The target was the beta-barrel assembly-enhancing protease from Hyphomicrobiales.

Target sequence: MPKPPPPPSAHRGQAPSPALQRAALALQMGQFAEAERLAGELLKASRTDAGAATILARALLAQNRGAEAIAPLERIARRLEDAGVETLLGAALGGAGRGREAIELLRKTIARRPPFFPAFQELAGQLSAAGRLDEAIGVIEDALGLAPGAVELQLSLARLVLQRNERGRARDLLEKARTAAPGHPEILTTLARVLLLDGNYAGAADLYRQVLALRPDDAMTRADFSACLLEMGDRAAGEANLRLALRGRPHMIGRTTHALAKSSHGRFFFRPSAFAKFLSEP

Starting minibinder sequence: MEIKEKLEASLKEVVEMAKKATTKEEAEEIIFFYESVKILYEKHGLDFSDEKKYSRFFRDFKKRFQ

In silico complex, binder last:
Amino acid sequence: MPKPPPPPSAHRGQAPSPALQRAALALQMGQFAEAERLAGELLKASRTDAGAATILARALLAQNRGAEAIAPLERIARRLEDAGVETLLGAALGGAGRGREAIELLRKTIARRPPFFPAFQELAGQLSAAGRLDEAIGVIEDALGLAPGAVELQLSLARLVLQRNERGRARDLLEKARTAAPGHPEILTTLARVLLLDGNYAGAADLYRQVLALRPDDAMTRADFSACLLEMGDRAAGEANLRLALRGRPHMIGRTTHALAKSSHGRFFFRPSAFAKFLSEP
Amino acid sequence: MEIKEKLEASLKEVVEMAKKATTKEEAEEIIFFYESVKILYEKHGLDFSDEKKYSRFFRDFKKRFQ
Repeated sequence: MPKPPPPPSAHRGQAPSPALQRAALALQMGQFAEAERLAGELLKASRTDAGAATILARALLAQNRGAEAIAPLERIARRLEDAGVETLLGAALGGAGRGREAIELLRKTIARRPPFFPAFQELAGQLSAAGRLDEAIGVIEDALGLAPGAVELQLSLARLVLQRNERGRARDLLEKARTAAPGHPEILTTLARVLLLDGNYAGAADLYRQVLALRPDDAMTRADFSACLLEMGDRAAGEANLRLALRGRPHMIGRTTHALAKSSHGRFFFRPSAFAKFLSEP
Repeated sequence: MEIKEKLEASLKEVVEMAKKATTKEEAEEIIFFYESVKILYEKHGLDFSDEKKYSRFFRDFKKRFQ
């Protein structure tokens, strides 16, 4: 029977075991409880199995249970200088409200060579969450100095500088990233937000429409598209698209109500419940 | 009824929703409703800063679900 392909983060010089490969596949398929179970069994057999600890940590983080990943990751980090393990530990610490420790750890991690770019992104995220936006930007700028064409770093920087209202810089970064990855939905939606801030509702709507052609069930993008239509005065299409964003997604009622209440040209009501009732009608 | 009275009734509606909320998802929805009422105050030229008890209530509400 042929072996499954190894996971992307296999250690140098050794292929992952079939059991580890099964855990990695479960993680890839979004089966987080199964990935957690399989990785936990492997850790019972070997508490220092870095591959198993990594899979366990990623499964726990995906379930918003990152605090439980700290101890297994710390065990590995004490024995092995591994940027991947350290990056996951930083994420787990941050999720547990220990952001200062996460930042301290990740600053050491980004100094390692060869560079592990996910560590730069994690550090920038922790710094941004701590209100240290200028430092976050500097971290991603350093990463781009090492990898100038990296699309995900360009997107990360664009989002950060946009928080500082550097719309021209954000646009330049996003256009460069778009050239390398033309159909990337997050590049398109971020660029649409830049156009919105410049008052170009028609341009933003065109970009959101492209994303919706690729992801028709993207309710968040549909709500943003609807807001553009409402600002452009197309009340009927704007309201219809808000209803589409809400359909089958009761968690969207707050966002769609807020979008309608905020709109310049949408239907007016005094009560959030009236907005909600209107939007919930077929 | 006066516009301010209608908007105060809307705030009371959102407060009653908040008292029943048990999940983070419910809390996020209710925060959007609260922000919607603040926008409605603004659209009618009313100063929301006079509603300090509601501001304190929703600040504490947000903390409960962090």

All structures and binding effects here were computed rather than measured, and may be mistaken.

Candidate 1, Glu29Leu+Phe32Ser in the binder's second helix, left predicted binding about the same as in the starting design. Leu29 kept the glutamate's contact with target Ile253 and also reached Phe275 and Ala276. Phe32 had lain against target Gly254, Arg255 and His258, whereas the small serine hydrogen-bonded to the Gly254 backbone and met Ile253, Thr257 and Phe275. The binder shifted, bringing its Glu13, Val14 and Met17 against target Pro272 but giving up other contacts with Thr257, Arg271 and Ser273. Gains and losses apparently balanced, and neither edit was kept.

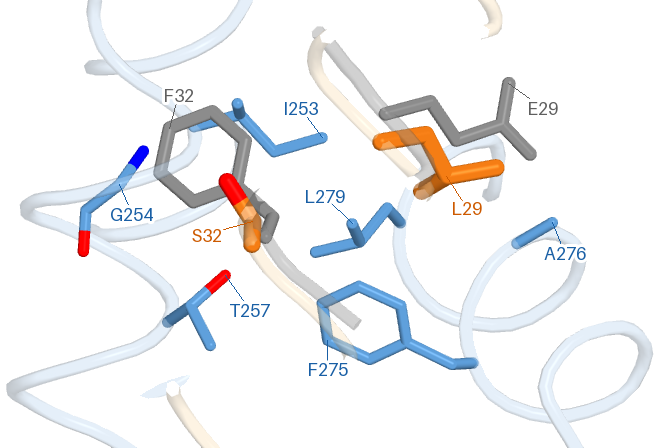
Glu29Leu+Phe32Ser near target Ile253, Gly254, Thr257 and Phe275, with the old binder overlaid on the new pose, old side chains in gray, new ones in orange and target residues in blue. Here and below, any dashes link polar atoms that lie close in one sampled model; the description keeps to bonds found in a majority of the models.

Candidate 2, Ser36Gln+Ile39Val, lowered predicted affinity sharply. In the same helix, Ser36 had only grazed target Thr257, His258 and Ala261, while Ile39 had rested against His258 and Lys262. The model could not place the variant reliably, so its new contacts were unknown. Glutamine may have been too long for the space facing the target helix, or valine too short to reach it.

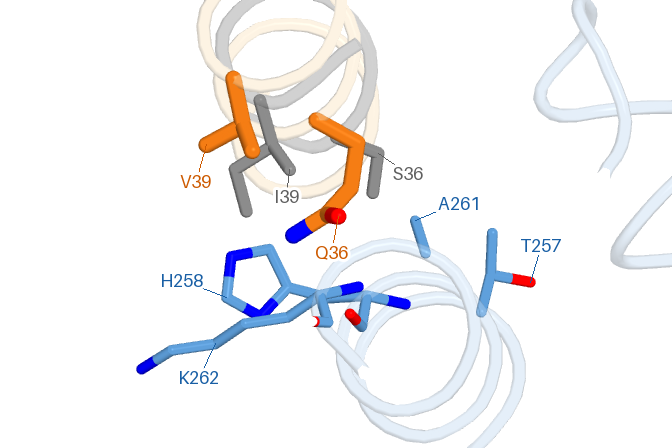
Ser36Gln+Ile39Val overlaid on the earlier pose, beside target Thr257, His258, Ala261 and Lys262.

Candidate 3, Phe33His+Ile39Val, was also far less likely to bind, by the model. Binder Phe33 had covered a largely nonpolar patch made of target Ile253, Gly254, Thr257 and Pro272. No dependable pose emerged, but the smaller, more polar histidine plausibly suited this patch poorly. Because this and the previous candidate shared Ile39Val, the shortened side chain could also have contributed to both losses.

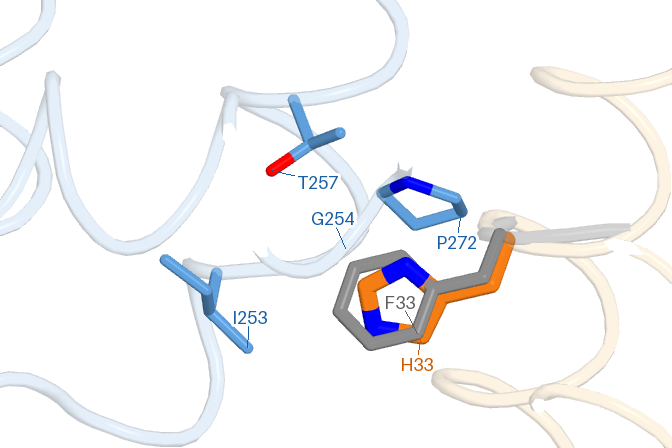
Phe33His with target Ile253, Gly254, Thr257 and Pro272.

Candidate 4, Phe33Glu+Ser36Asn, brought a large predicted loss and no settled binding arrangement. It replaced the ring on that same patch with a carboxylate, which is costly to bury, and enlarged the serine near target His258. Both polar replacements of Phe33 thus accompanied losses, consistent with a need for a hydrophobic side chain, although neither was tested alone.

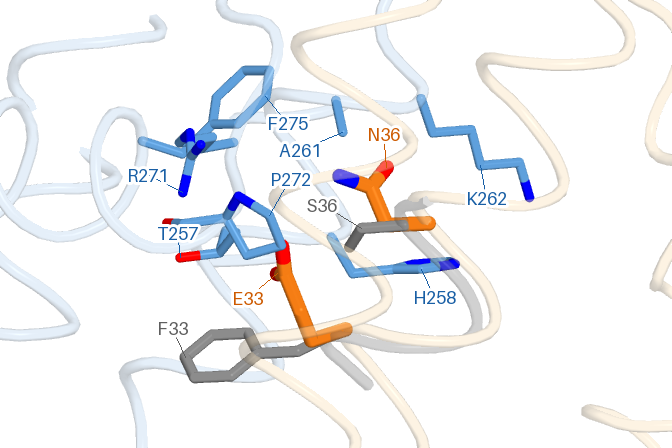
Phe33Glu+Ser36Asn overlaid on the earlier pose, with target Thr257, His258, Ala261, Pro272 and Phe275.

Candidate 5, Ile3Tyr+Glu25Thr, made no appreciable difference to predicted affinity. In the binder's first helix, Tyr3 leaned on the target loop residue Phe270, as isoleucine had. In the second, Glu25 had only brushed target His251, and threonine made no lasting contact. An aromatic ring therefore seemed an adequate partner for Phe270, but the starting design remained the best design so far.

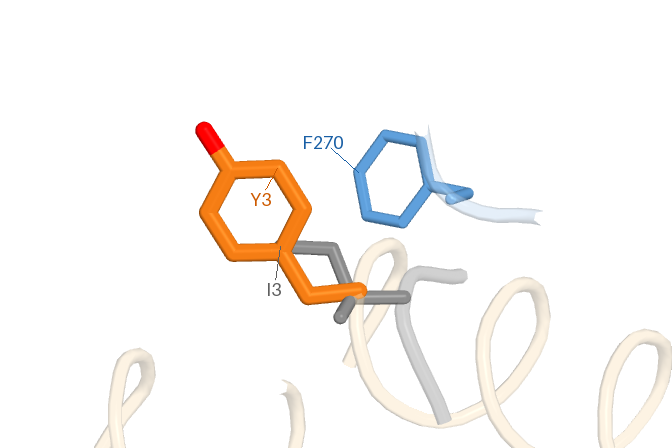
Ile3Tyr beside target Phe270.

Candidate 6, Lys43Arg+His44Thr, was predicted to impair binding severely. Binder Lys43 had hydrogen-bonded to the backbone of target Ala261 and Ser263 while lying along Lys262, and His44 had touched Phe268. The variant's position was uncertain. Arginine preserves the charge, but its broad, flat tip may not have fitted the backbone oxygens that received lysine's compact amino group. Threonine also removed the ring facing Phe268.

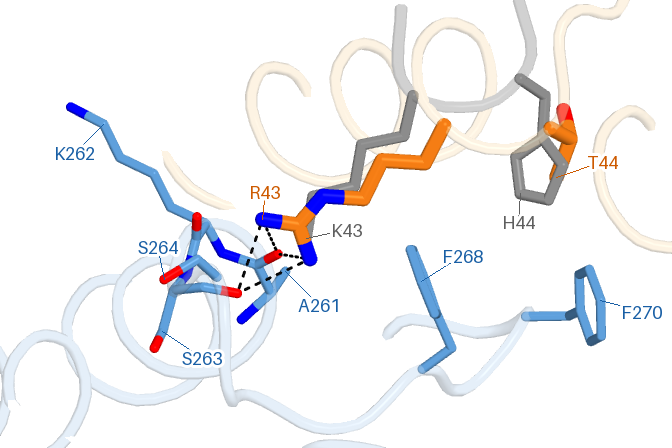
Lys43Arg+His44Thr near target Ala261, Lys262, Ser263 and Phe268.

With candidate 7, Glu13Tyr+Leu40Phe, predicted binding was weaker. Binder Glu13 had formed a salt bridge with target Arg271 and a hydrogen bond with Ser273, and Leu40 had nestled among target Phe268, Phe270 and Phe275. The model gave no trustworthy pose. Tyrosine could not have supplied the negative charge, and a rigid phenylalanine may have crowded the aromatic cluster.

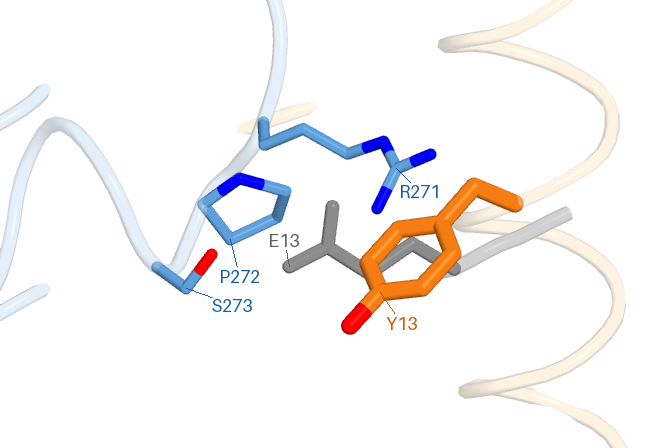
Glu13Tyr with target Arg271, Pro272 and Ser273.

For candidate 8, Ile3Lys+Leu40Phe, predicted affinity fell steeply and the binder's placement was unresolved. Lysine introduced a charge where isoleucine had given target Phe270 a nonpolar partner. Leu40Phe again accompanied a loss, strengthening the suspicion that leucine fitted the cluster better. The deeper fall than in candidate 7 could have reflected the different accompanying edit.

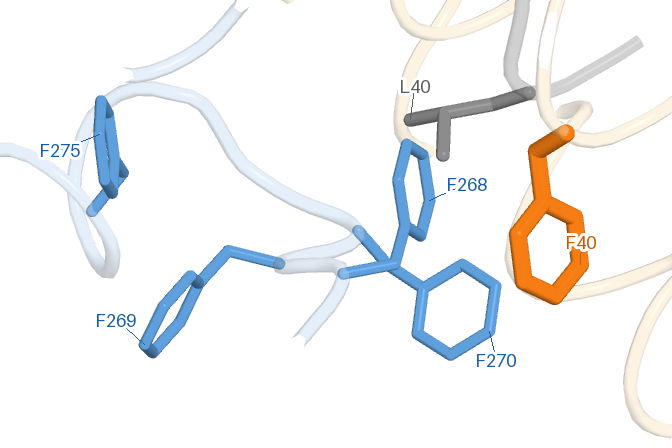
Leu40Phe among target Phe268, Phe269, Phe270 and Phe275.

Candidate 9, Ile3Met+Lys43Gln, gave much weaker predicted binding, again without a reliable pose. Methionine retained a hydrophobic side chain at the position facing target Phe270, where tyrosine had been tolerated. Suspicion therefore fell more on Lys43Gln, since a shorter, neutral amide might not reproduce lysine's bonds to the backbone of target Ala261 and Ser263.

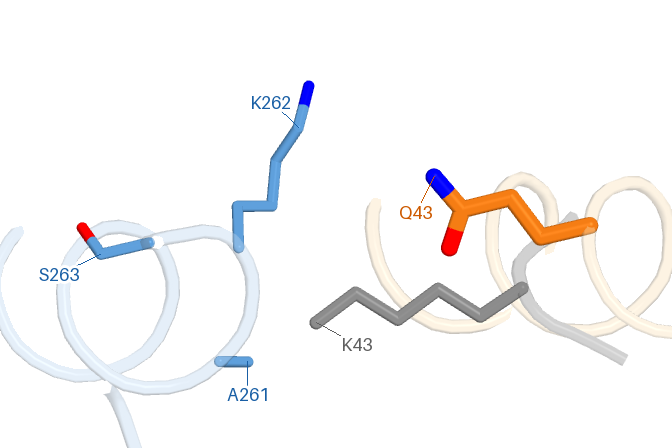
Lys43Gln beside target Ala261, Lys262 and Ser263.

Candidate 10, Lys6Trp+Glu35Tyr, was much less likely to bind, by the model. In the first helix, Lys6 had lain against target Phe270, and in the second, Glu35 had made only glancing contact with His258. Either bulky ring might have obstructed the binder's approach, but with no credible pose the cause stayed open. None of the edits to this point was carried forward.

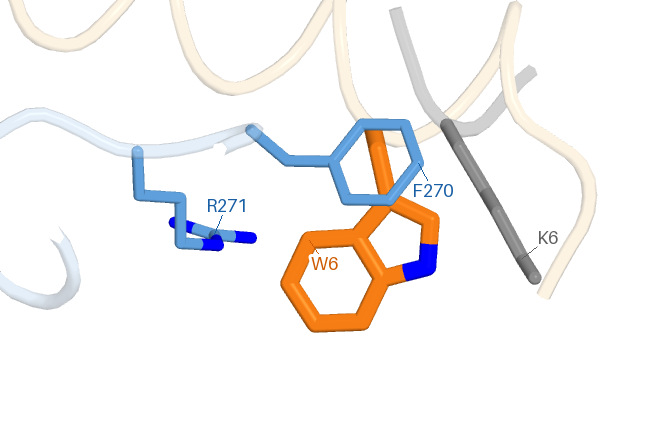
Lys6Trp near target Phe270 and Arg271.

With candidate 11, Lys6Glu+Phe32Trp, predicted affinity rose substantially. The contact partners were unchanged and so did not explain the gain: Glu6 still met target Phe270, and Trp32 still lay over Gly254, Arg255 and His258. The larger indole may have covered the helix surface left open by glycine more fully. Reversing the charge at binder position 6 may also have suited the nearby target Arg271. Their shares could not be separated, and both edits were kept in what became the best design so far.

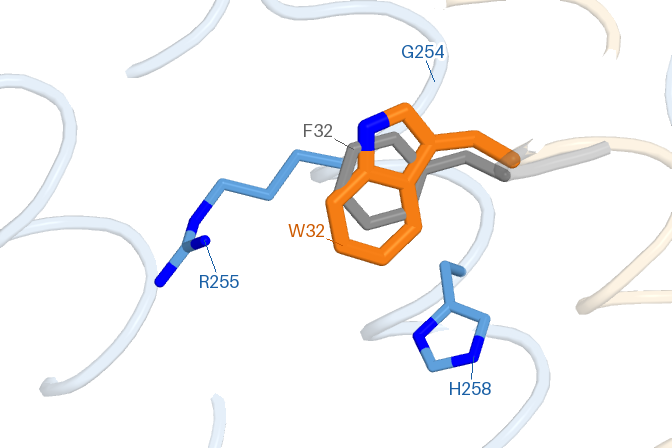
Phe32Trp with target Gly254, Arg255 and His258.

Candidate 12, Glu6Leu+Glu8Leu, produced a large predicted loss against that design. Binder Glu6 had touched target Phe270, whereas Glu8 had no persistent partner on the target. The variant could not be positioned with confidence. Leucine might seem a natural match for Phe270, but the edits removed negative charge from a binder facing a basic stretch of the target and probably exposed hydrophobic surface to water. Both glutamates were retained.

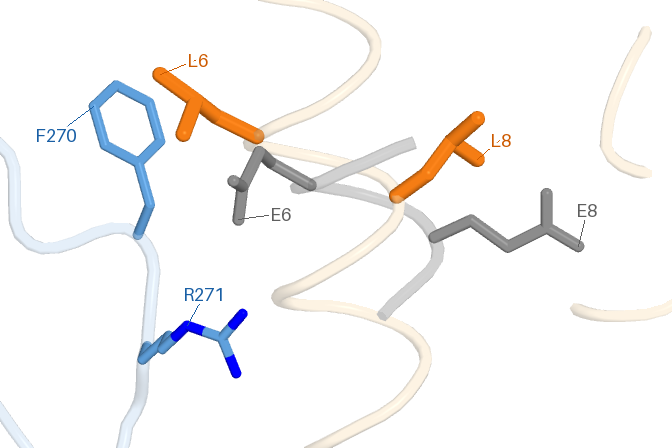
Glu6Leu+Glu8Leu near target Phe270 and Arg271.

Candidate 13, Glu29Asn+His44Phe, was predicted to improve binding. In the best design so far, Glu29 had touched target His251 and Ile253 and hydrogen-bonded to the Gly254 backbone. Asn29 preserved these interactions, sat against Gly254 and added a hydrogen bond to the Pro250 backbone, plausibly because an amide can donate as well as accept. Phe44 met target Phe268 as histidine had, but with a more hydrophobic ring. Elsewhere, binder Glu25 gained contact with target His251, while Glu13 lost its salt bridge to Arg271 and Leu40 its contact with Phe275. Either edit could have driven the gain, and both were carried forward.

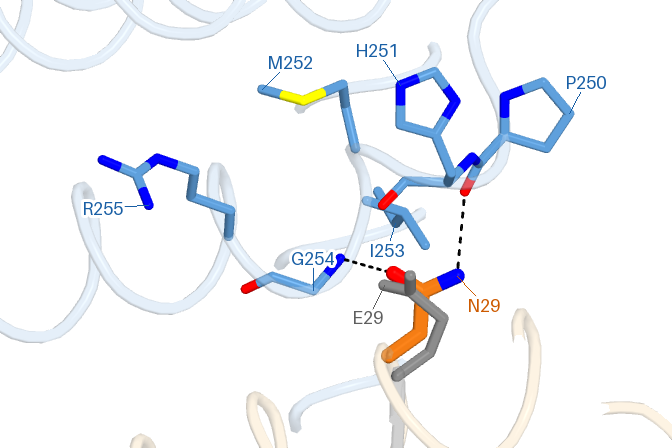
Glu29Asn beside target Pro250, His251, Ile253 and Gly254.

Candidate 14, Ala9Gly+Glu25Gly, was predicted to bind about as well as the best design so far. Gly9 skimmed target Arg271 just as alanine had, and Gly25 lost the contact with His251. As in candidate 5, the side chain at binder position 25 appeared dispensable. Neither glycine was kept.

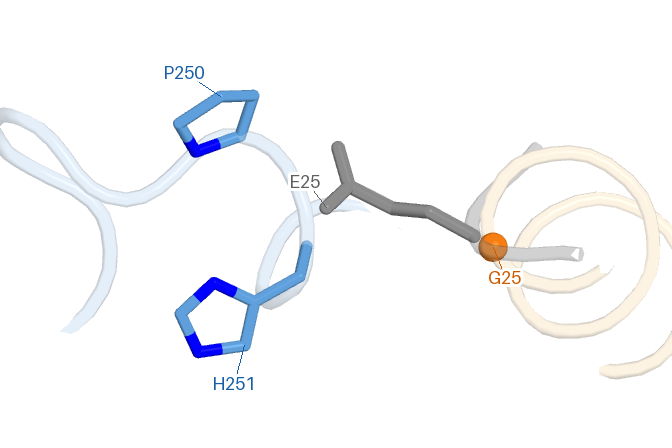
Glu25Gly near target Pro250 and His251.

Candidate 15, Glu6Thr+Asn29Glu, made predicted binding far weaker and left the pose uncertain. In the best design so far, Glu6 touched target Phe270 and by now also formed a salt bridge and a backbone hydrogen bond with Arg271. The short, neutral threonine could not have kept that salt bridge, and restoring Glu29 removed the amide bonded to the target Pro250 backbone. Glu29 had been compatible with a well-defined pose earlier, which pointed toward Glu6Thr without isolating it. Both edits were discarded.

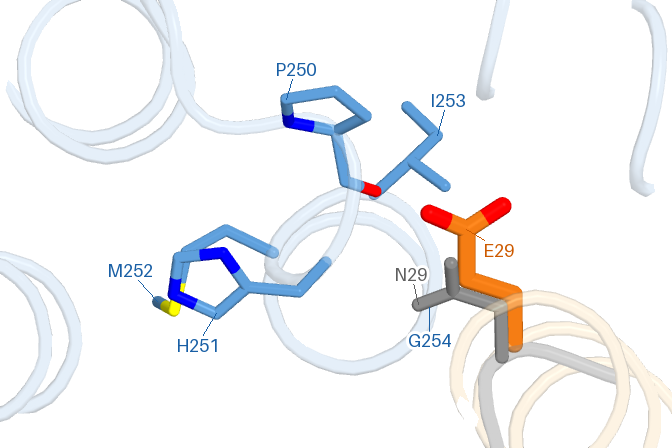
Asn29Glu overlaid on the earlier pose, with target Pro250, His251, Ile253 and Gly254.

The best design overall was candidate 13, carrying Lys6Glu+Glu29Asn+Phe32Trp+His44Phe. Its predicted binding was much stronger than that of the starting design, and its interface was modelled with confidence.

Final sequence: MEIKEELEASLKEVVEMAKKATTKEEAENIIWFYESVKILYEKFGLDFSDEKKYSRFFRDFKKRFQ

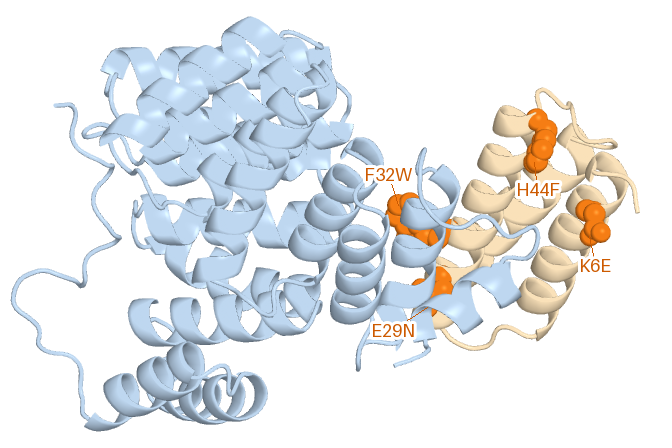
The final complex, with the target in pale blue, the binder in pale orange and side chains that differ from the start as orange spheres.

The predictions favored a binder that surrounded the target's aromatic loop with nonpolar side chains: Ile3 and Leu7 against Phe270, Leu40 between Phe268 and Phe270, and Phe44 against Phe268. Along the adjoining target helix, they favored a large aromatic such as Trp32 over Gly254, Arg255 and His258, a hydrophobic Phe33 between Ile253 and Pro272, and Ile39 against Lys262. Binder Val14 and Val37 added nonpolar cover for target Pro272.

The favored polar groups were an acidic Glu6 at target Arg271, Glu13 at Ser273, and side chains able to bond to the target backbone: Ser10 at Phe270, Asn29 at Pro250 and Gly254, a small Ser36 at His258, and Lys43 at Ala261 and Ser263. Binder positions 9 and 25 appeared to matter little, and position 3 tolerated tyrosine. With the caveat that every edit was tested in a pair, the predictions argued against polar replacements for Phe33, larger residues at 36 or 40, shortening Ile39, replacing Lys43 even with arginine, and giving up the negative charge at position 6.